Mutating a minibinder against Glyoxalase domain-containing protein 5

The target was Glyoxalase domain-containing protein 5 from Cunninghamellaceae.

Target sequence, possibly a single domain: MKPVIKGLDHIVITVSNIKRSCSWYETMLGMNTQTFISPSDPSKTRVALLFGDQKINLHEKDMRVNPMAQHPLPGSTDLCFYTDQPVSHILKHWQNSISTNQDLCNAGRPLVLENDQHIVQRTGAHGSLTSIYIYDPDGNLIEVANRQV

Starting binder sequence: GEEEEVESLEFEFELPGGKRRIRLALFRVKNEDGEDEYYVELKYKDIDDDGEEDDDNAFSNRSRVSKAQFKENKKTLKRLKAERAAAQ

This is the structural model for those sequences.
Amino acid sequence: MKPVIKGLDHIVITVSNIKRSCSWYETMLGMNTQTFISPSDPSKTRVALLFGDQKINLHEKDMRVNPMAQHPLPGSTDLCFYTDQPVSHILKHWQNSISTNQDLCNAGRPLVLENDQHIVQRTGAHGSLTSIYIYDPDGNLIEVANRQV
Amino acid sequence: GEEEEVESLEFEFELPGGKRRIRLALFRVKNEDGEDEYYVELKYKDIDDDGEEDDDNAFSNRSRVSKAQFKENKKTLKRLKAERAAAQ
Repeated sequence: MKPVIKGLDHIVITVSNIKRSCSWYETMLGMNTQTFISPSDPSKTRVALLFGDQKINLHEKDMRVNPMAQHPLPGSTDLCFYTDQPVSHILKHWQNSISTNQDLCNAGRPLVLENDQHIVQRTGAHGSLTSIYIYDPDGNLIEVANRQV
Repeated sequence: GEEEEVESLEFEFELPGGKRRIRLALFRVKNEDGEDEYYVELKYKDIDDDGEEDDDNAFSNRSRVSKAQFKENKKTLKRLKAERAAAQ
């Protein structure tokens, strides 16, 4: 009998600097940082980003754990998040945050895509998306989208 | 509100080019309504081979947890401290 998977429980992204990534995701995506103490080894205590009822675990580059991805490279991830908040409001928030915080400036600016627009149309898992894009501090590609109703 | 550190564990481990000093702590805090809130705190800093602290890599996070998670974390920290003492 074939396996039946119900969904993604979590993902792990590799980052160069935990503090920088937590600050960026908290500010730009409204995520919350959560510490999870390891029951077996306190050196394996994890830092995660929480949003909705989901999480992203952060793997610091050069840290070796068993098991881990074979190629734990910062910037190798491409993620799409959906939201009910209009992406035009999120885009303005990104632009304002970058203009007032030099550390956020170094990560990158919202991408300009087809027709010289920030806001573009895409296809998602449940139909059309209205999307904006930005790079995180490690160059991971971040898409934030409204689902078509 | 009034804050109490209930349990903590501090240790170091080796990194390429130095070491990392970590402190895990559990806090109970009374909020403005007089109710208890529970937190886990992670702090670390990197110290190079010359003994110099790397402030750019220093990290601090205090995360709210449920009372059940707090009790589990307290048991974990107490056990890990006992295991470290027995191994010395």

All structures and outcomes described here were predicted by a model, and none was checked by experiment.

The first mutant, N57D, changed a binder loop asparagine that hydrogen-bonded to target Asn17. Computed binding went down sharply. The aspartate kept that bond, but neighbouring binder Asp56 lost its backbone hydrogen bond to the same residue. Another negative charge may have unsettled this already acidic loop.

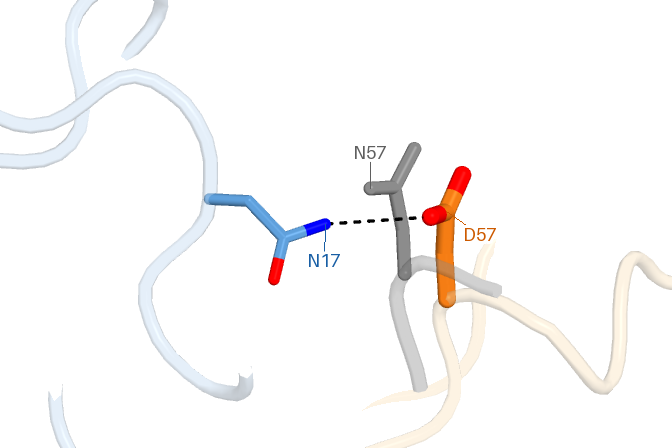
N57D, with the old side chain in gray, the new one in orange and target Asn17 in blue. Here and below, any dashes link polar atoms that lie close in one sampled model; only those that persist from model to model count as bonds in the text.

Y44W enlarged a tyrosine on the binder's third strand that grazed target Ile18 and Glu60. The prediction hardly moved, and the parent sequence was kept. Tryptophan rested against target Ile18 and Val47, but the added nonpolar contact brought no evident benefit.

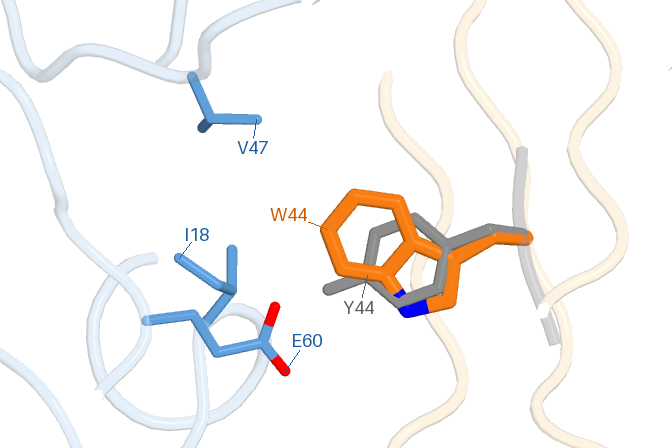
Y44W with target Ile18, Val47 and Glu60.

F13Y and R64P came together. Binder Phe13, on the first strand, had lain against target Ser43 and Met63, while Arg64, on the fifth, had brushed target Gln34. The pair came out ahead in the prediction and entered the parent sequence. Tyrosine kept only the Ser43 contact, and the proline backbone hydrogen-bonded to target Gln34. Proline may have held the strand in a favorable shape, though neither mutation was tried alone.

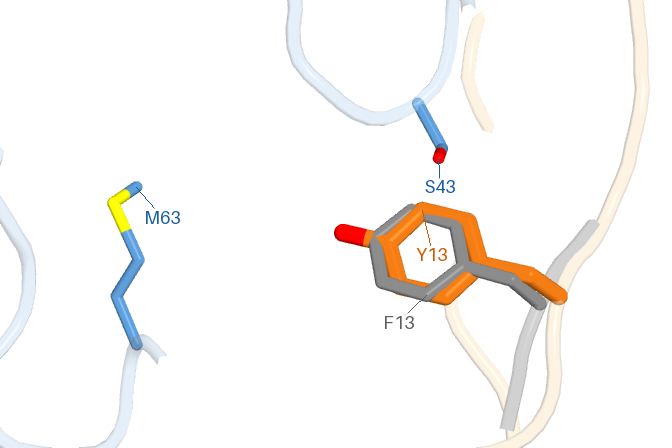
F13Y with target Ser43 and Met63.

D55E lengthened a loop residue that skimmed target Lys19, and F59L replaced a fifth-strand ring nestled against target Ile18, Lys19, Cys22 and Val47. This mutant was expected to be a much weaker binder. Glutamate stayed peripheral, leucine reached only Ile18 and Lys19, and binder Pro64 lost its hydrogen bond. Poorer coverage of this largely nonpolar patch was a plausible cause.

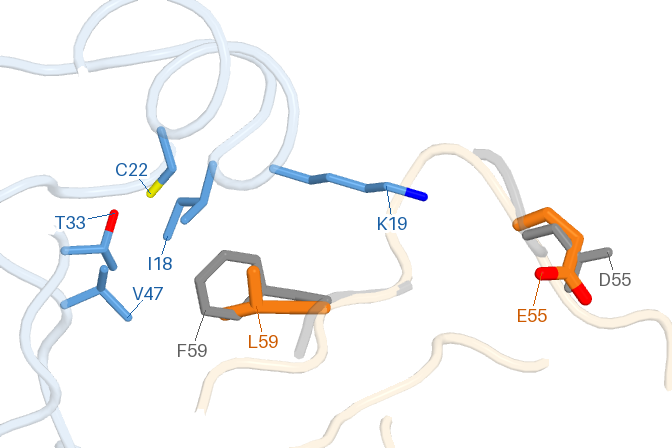
F59L and D55E with target Ile18, Lys19, Cys22 and Val47.

The next mutant combined F11A, N61L, K74R and T76A. Binder Phe11 had touched target Pro42 and Ser43, and binder Asn61 had contacted target Thr33 and hydrogen-bonded to Thr35. In the binder's helix, Thr76 had met target Pro39, while Lys74 had no regular partner. The combination fell far behind in the prediction. It could not be placed reliably on the target, perhaps because packing and a polar bond were removed together.

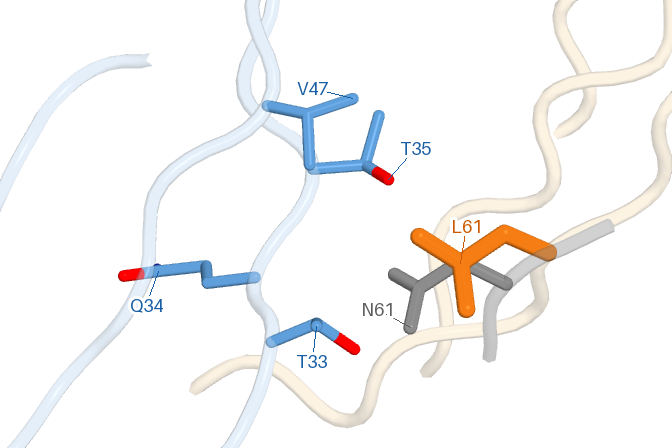
N61L with target Thr33, Gln34, Thr35 and Val47.

F59R changed the ring covering target Ile18, Lys19, Cys22 and Val47, alongside R84M at a helix position with no lasting contact. Computed binding dropped steeply, and no dependable arrangement of the complex emerged. Arginine probably suited neither the nonpolar patch nor its positively charged lysine, although its effect was not isolated.

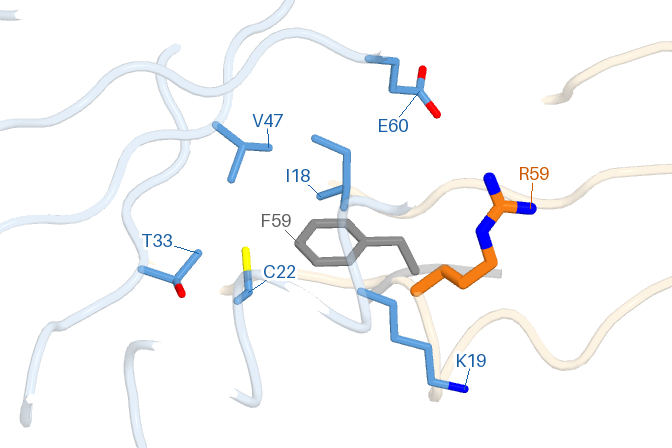
F59R laid onto the parent's pose, with target Ile18, Lys19, Cys22 and Val47.

S63T altered a fifth-strand serine that touched target Gln34 and hydrogen-bonded to the Thr35 backbone, while L77Q altered a helix leucine lying against target Ile37. A far weaker binder was predicted, with its position on the target uncertain. Either crowding by threonine's extra methyl group or a polar amide beside Ile37 could have been responsible.

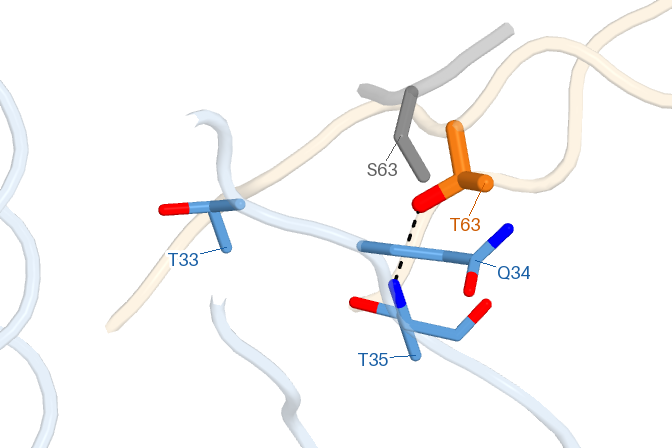
S63T with target Thr33, Gln34 and Thr35.

L24Q replaced a second-strand leucine that sat against target Ile37 and Thr45. Computed binding went down heavily, and the model found no convincing placement. Since this mutation stood alone, it suggested that the site needed nonpolar packing, which glutamine supplies poorly.

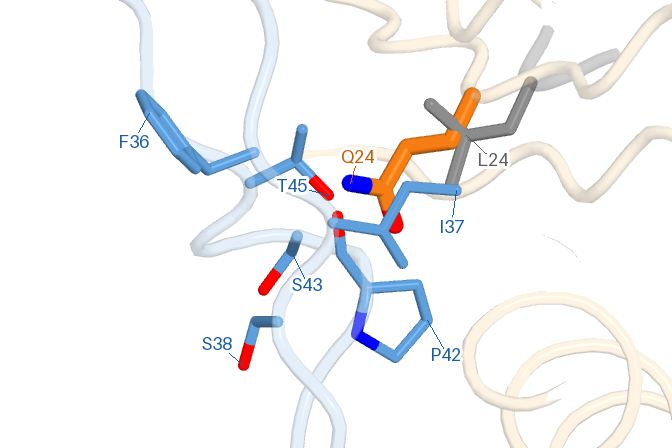
L24Q laid onto the parent's pose, with target residues including Ile37 and Thr45.

F59M and L80M put methionines in place of the ring on the target's Ile18 patch and a helix leucine touching target Pro42. The mutant came out far behind in the prediction. Binder Met80 still met Pro42, but Met59 retained only target Lys19. Binder Leu77 left target Ile37 and, along with binder Thr76, reached Pro42, while binder Pro16 met target Asp62. Losing the ring may have let the interface slip.

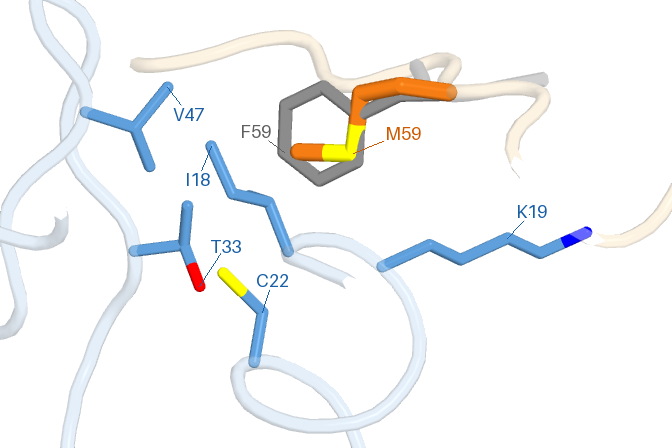
F59M with target Ile18, Lys19, Cys22 and Val47.

F11L trimmed the first-strand residue contacting target Pro42 and Ser43. Computed binding stayed about level, and the mutation was not carried forward. Leucine still touched Pro42, which suggested that a ring was dispensable here.

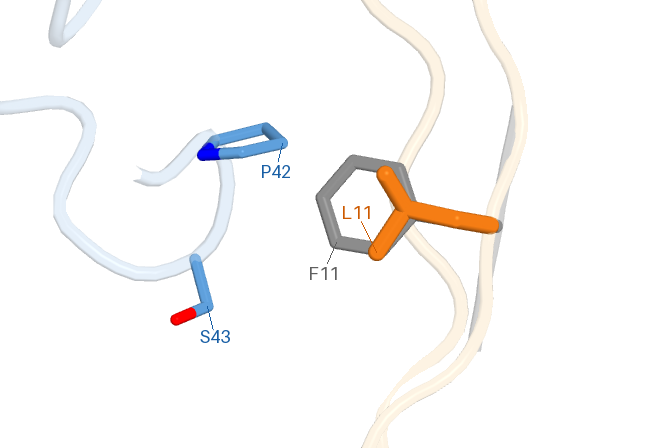
F11L with target Pro42 and Ser43.

I22Q changed a second-strand isoleucine that had no consistent contact with the target. Computed binding went up, and this became the parent sequence. Glutamine hydrogen-bonded to the backbone of target Pro42, probably by offering its amide to the carbonyl oxygen, something isoleucine's side chain cannot do.

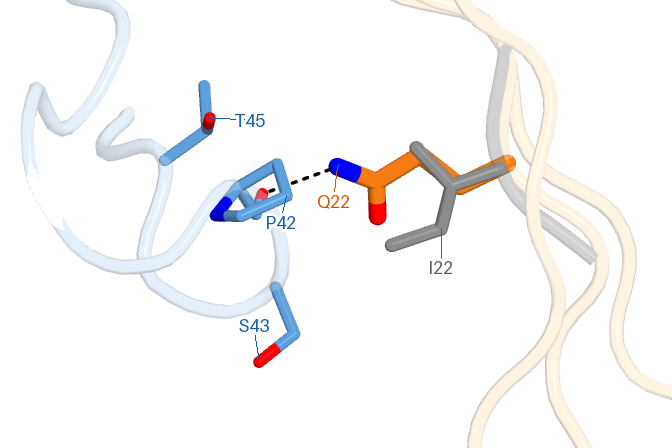
I22Q with target Pro42, Ser43 and Thr45.

R20K, L24M, N61V and L77W were made at once. Binder Arg20 had formed a salt bridge with target Glu60, and binder Leu24 had touched target Ile37, Pro42 and Thr45. Binder Asn61 had hydrogen-bonded to target Thr33 and Thr35, and binder Leu77 had met target Ile37. The result was expected to be a much weaker binder, and its placement was unresolved. Valine's lack of a polar group or tryptophan's bulk might have contributed, but the effects could not be separated.

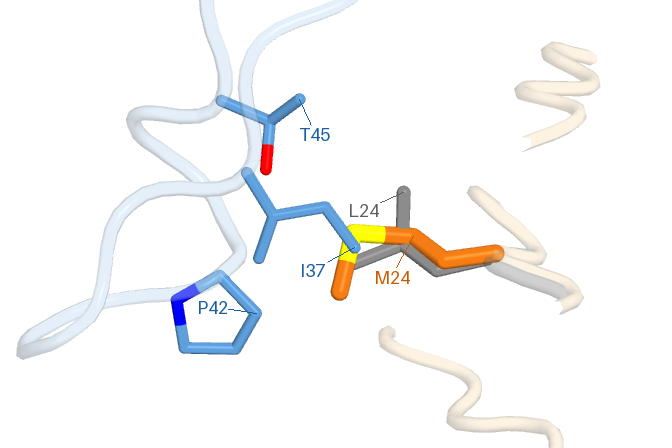
L24M laid onto the parent's pose, with target Ile37, Pro42 and Thr45.

Q22E changed the glutamine bonded to target Pro42, and A58S changed a loop alanine that grazed target Lys19. This pair came out behind in the prediction. Both new residues made only glancing contact. Binder Leu9 and Leu24 lost target Pro42, and Leu24 also lost target Thr45, although binder Pro16 gained target Asp62. A likely reason was that charged glutamate cannot donate a hydrogen bond to a carbonyl.

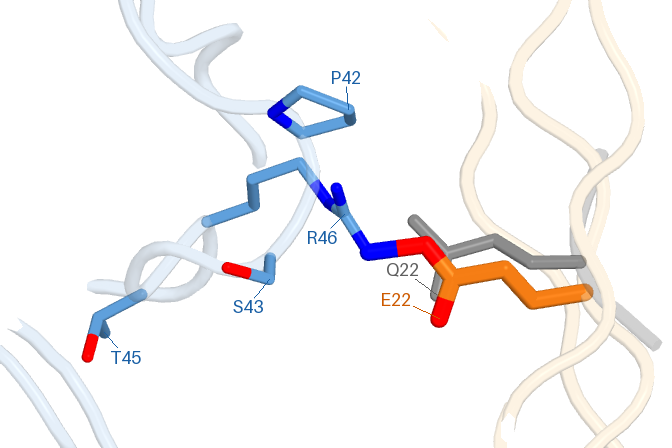
Q22E with target Pro42, Ser43, Thr45 and Arg46.

A58S returned with D49E, L80F and R84Q. Binder Ala58 had skimmed target Lys19 and binder Leu80 had rested on target Pro42, while the binder's Asp49 and Arg84 lacked stable contacts. The mutant was expected to be a stronger binder, so all four mutations joined the parent sequence. Serine now hydrogen-bonded to target Lys19, phenylalanine spread across target Ser40, Asp41 and Pro42, and the other two stayed unengaged. The broader ring, the new bond or both may have helped.

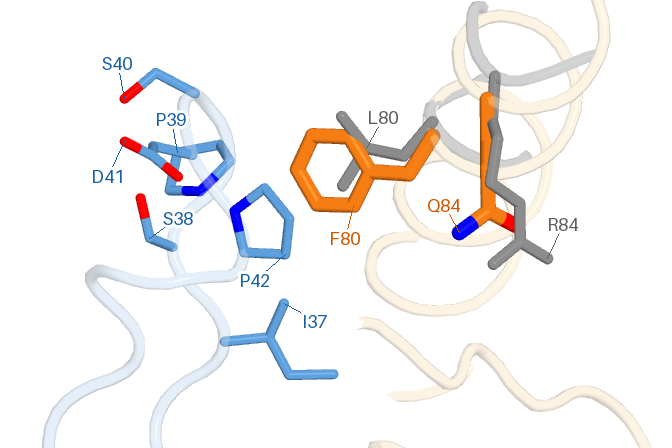
L80F and R84Q with the target loop from Ile37 to Pro42.

S58Q and S63K replaced two binder serines, the first bonded to target Lys19 and the second to target Gln34 and the Thr35 backbone. Computed binding went down sharply. Glutamine scarcely reached Lys19, and lysine traded the serine's bonds for a salt bridge to target Glu26 and a hydrogen bond to target Thr33. Binder Leu24, Asp55 and Asn61 also lost contacts, so the longer side chains seemed to disturb the wider fit.

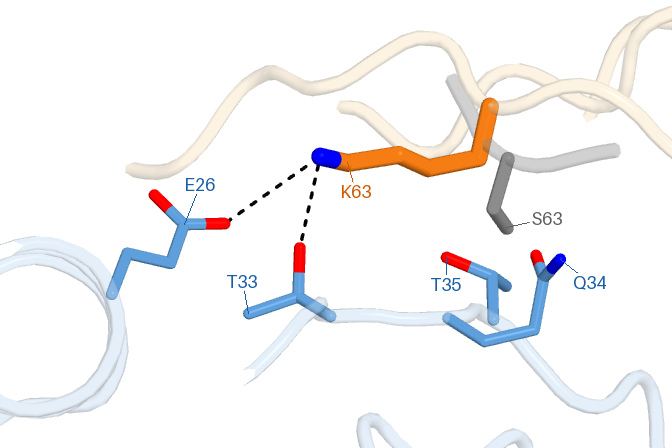
S63K with target Glu26, Thr33, Gln34 and Thr35.

N57D was paired with S63Q, changing the binder's hydrogen-bond partners for target Asn17 and for target Gln34 and Thr35. The prediction put this mutant far behind. Aspartate held on to Asn17, glutamine bonded instead to the target's Thr33 backbone, and binder Pro16 reached target Asp62. Because N57D had been costly alone, glutamine's share was unclear.

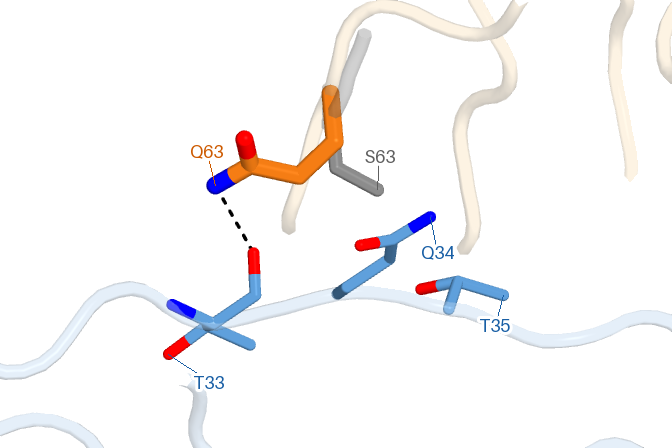
S63Q with target Thr33, Gln34 and Thr35.

Another mutant carried L24F, D56F, S58L and S63N. Binder Leu24 had lain against target Ile37, Pro42 and Thr45. The other three had hydrogen-bonded, respectively, to target Asn17 (through the binder backbone), Lys19, and both Gln34 and Thr35. Computed binding fell a long way, and no trustworthy complex was modelled. Added bulk and lost polar groups were possible causes, but there were no reliable contacts to decide between them.

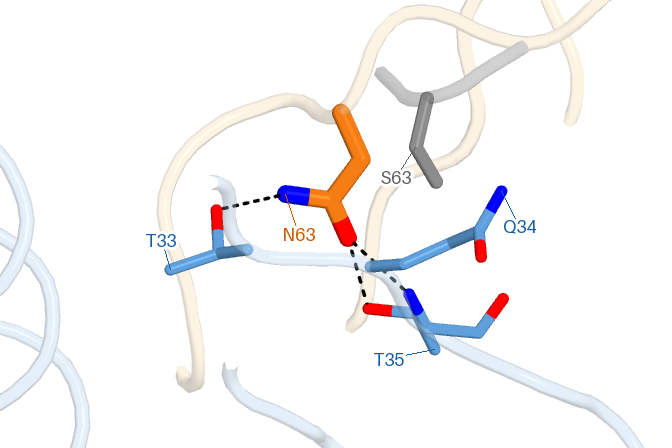
S63N with target Thr33, Gln34 and Thr35.

The best design carried F13Y, I22Q, D49E, A58S, R64P, L80F and R84Q. It came out far ahead of the starting binder in the prediction, with a confidently modelled interface.

Final binder sequence: GEEEEVESLEFEYELPGGKRRQRLALFRVKNEDGEDEYYVELKYKDIDEDGEEDDDNSFSNRSPVSKAQFKENKKTLKRFKAEQAAAQ

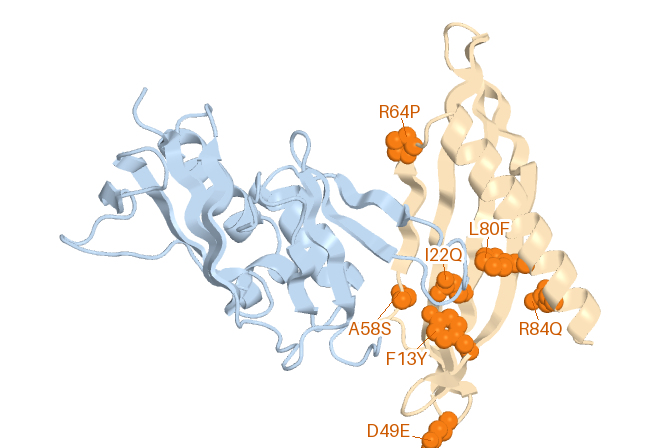
The final complex, with the target in pale blue, the binder in pale orange and side chains that differ from the start as orange spheres.

Overall, the predictions favored nonpolar packing on two parts of the target. The patch of Ile18, Lys19, Cys22 and Val47 was best served by binder Phe59, as mutants with leucine, methionine or arginine there all fared much worse, though each carried a second mutation. The target loop from Ile37 to Thr45 was covered by binder Leu24, Leu77 and Phe80, with either phenylalanine or leucine acceptable at binder position 11.

Around that packing, the predictions favored neutral hydrogen-bonding side chains. The clearest case was binder Gln22, reaching the target's Pro42 backbone. The best design also set binder Asn57 and Ser58 against target Asn17 and Lys19, ran binder Asn61, Ser63 and the Pro64 backbone along target Thr33 to Thr35, and kept the salt bridge from binder Arg20 to target Glu60. The predictions argued directly against glutamine at binder position 24 and aspartate at 57 and, less certainly because other mutations were present, against glutamate at 22 or side chains larger than serine at 63.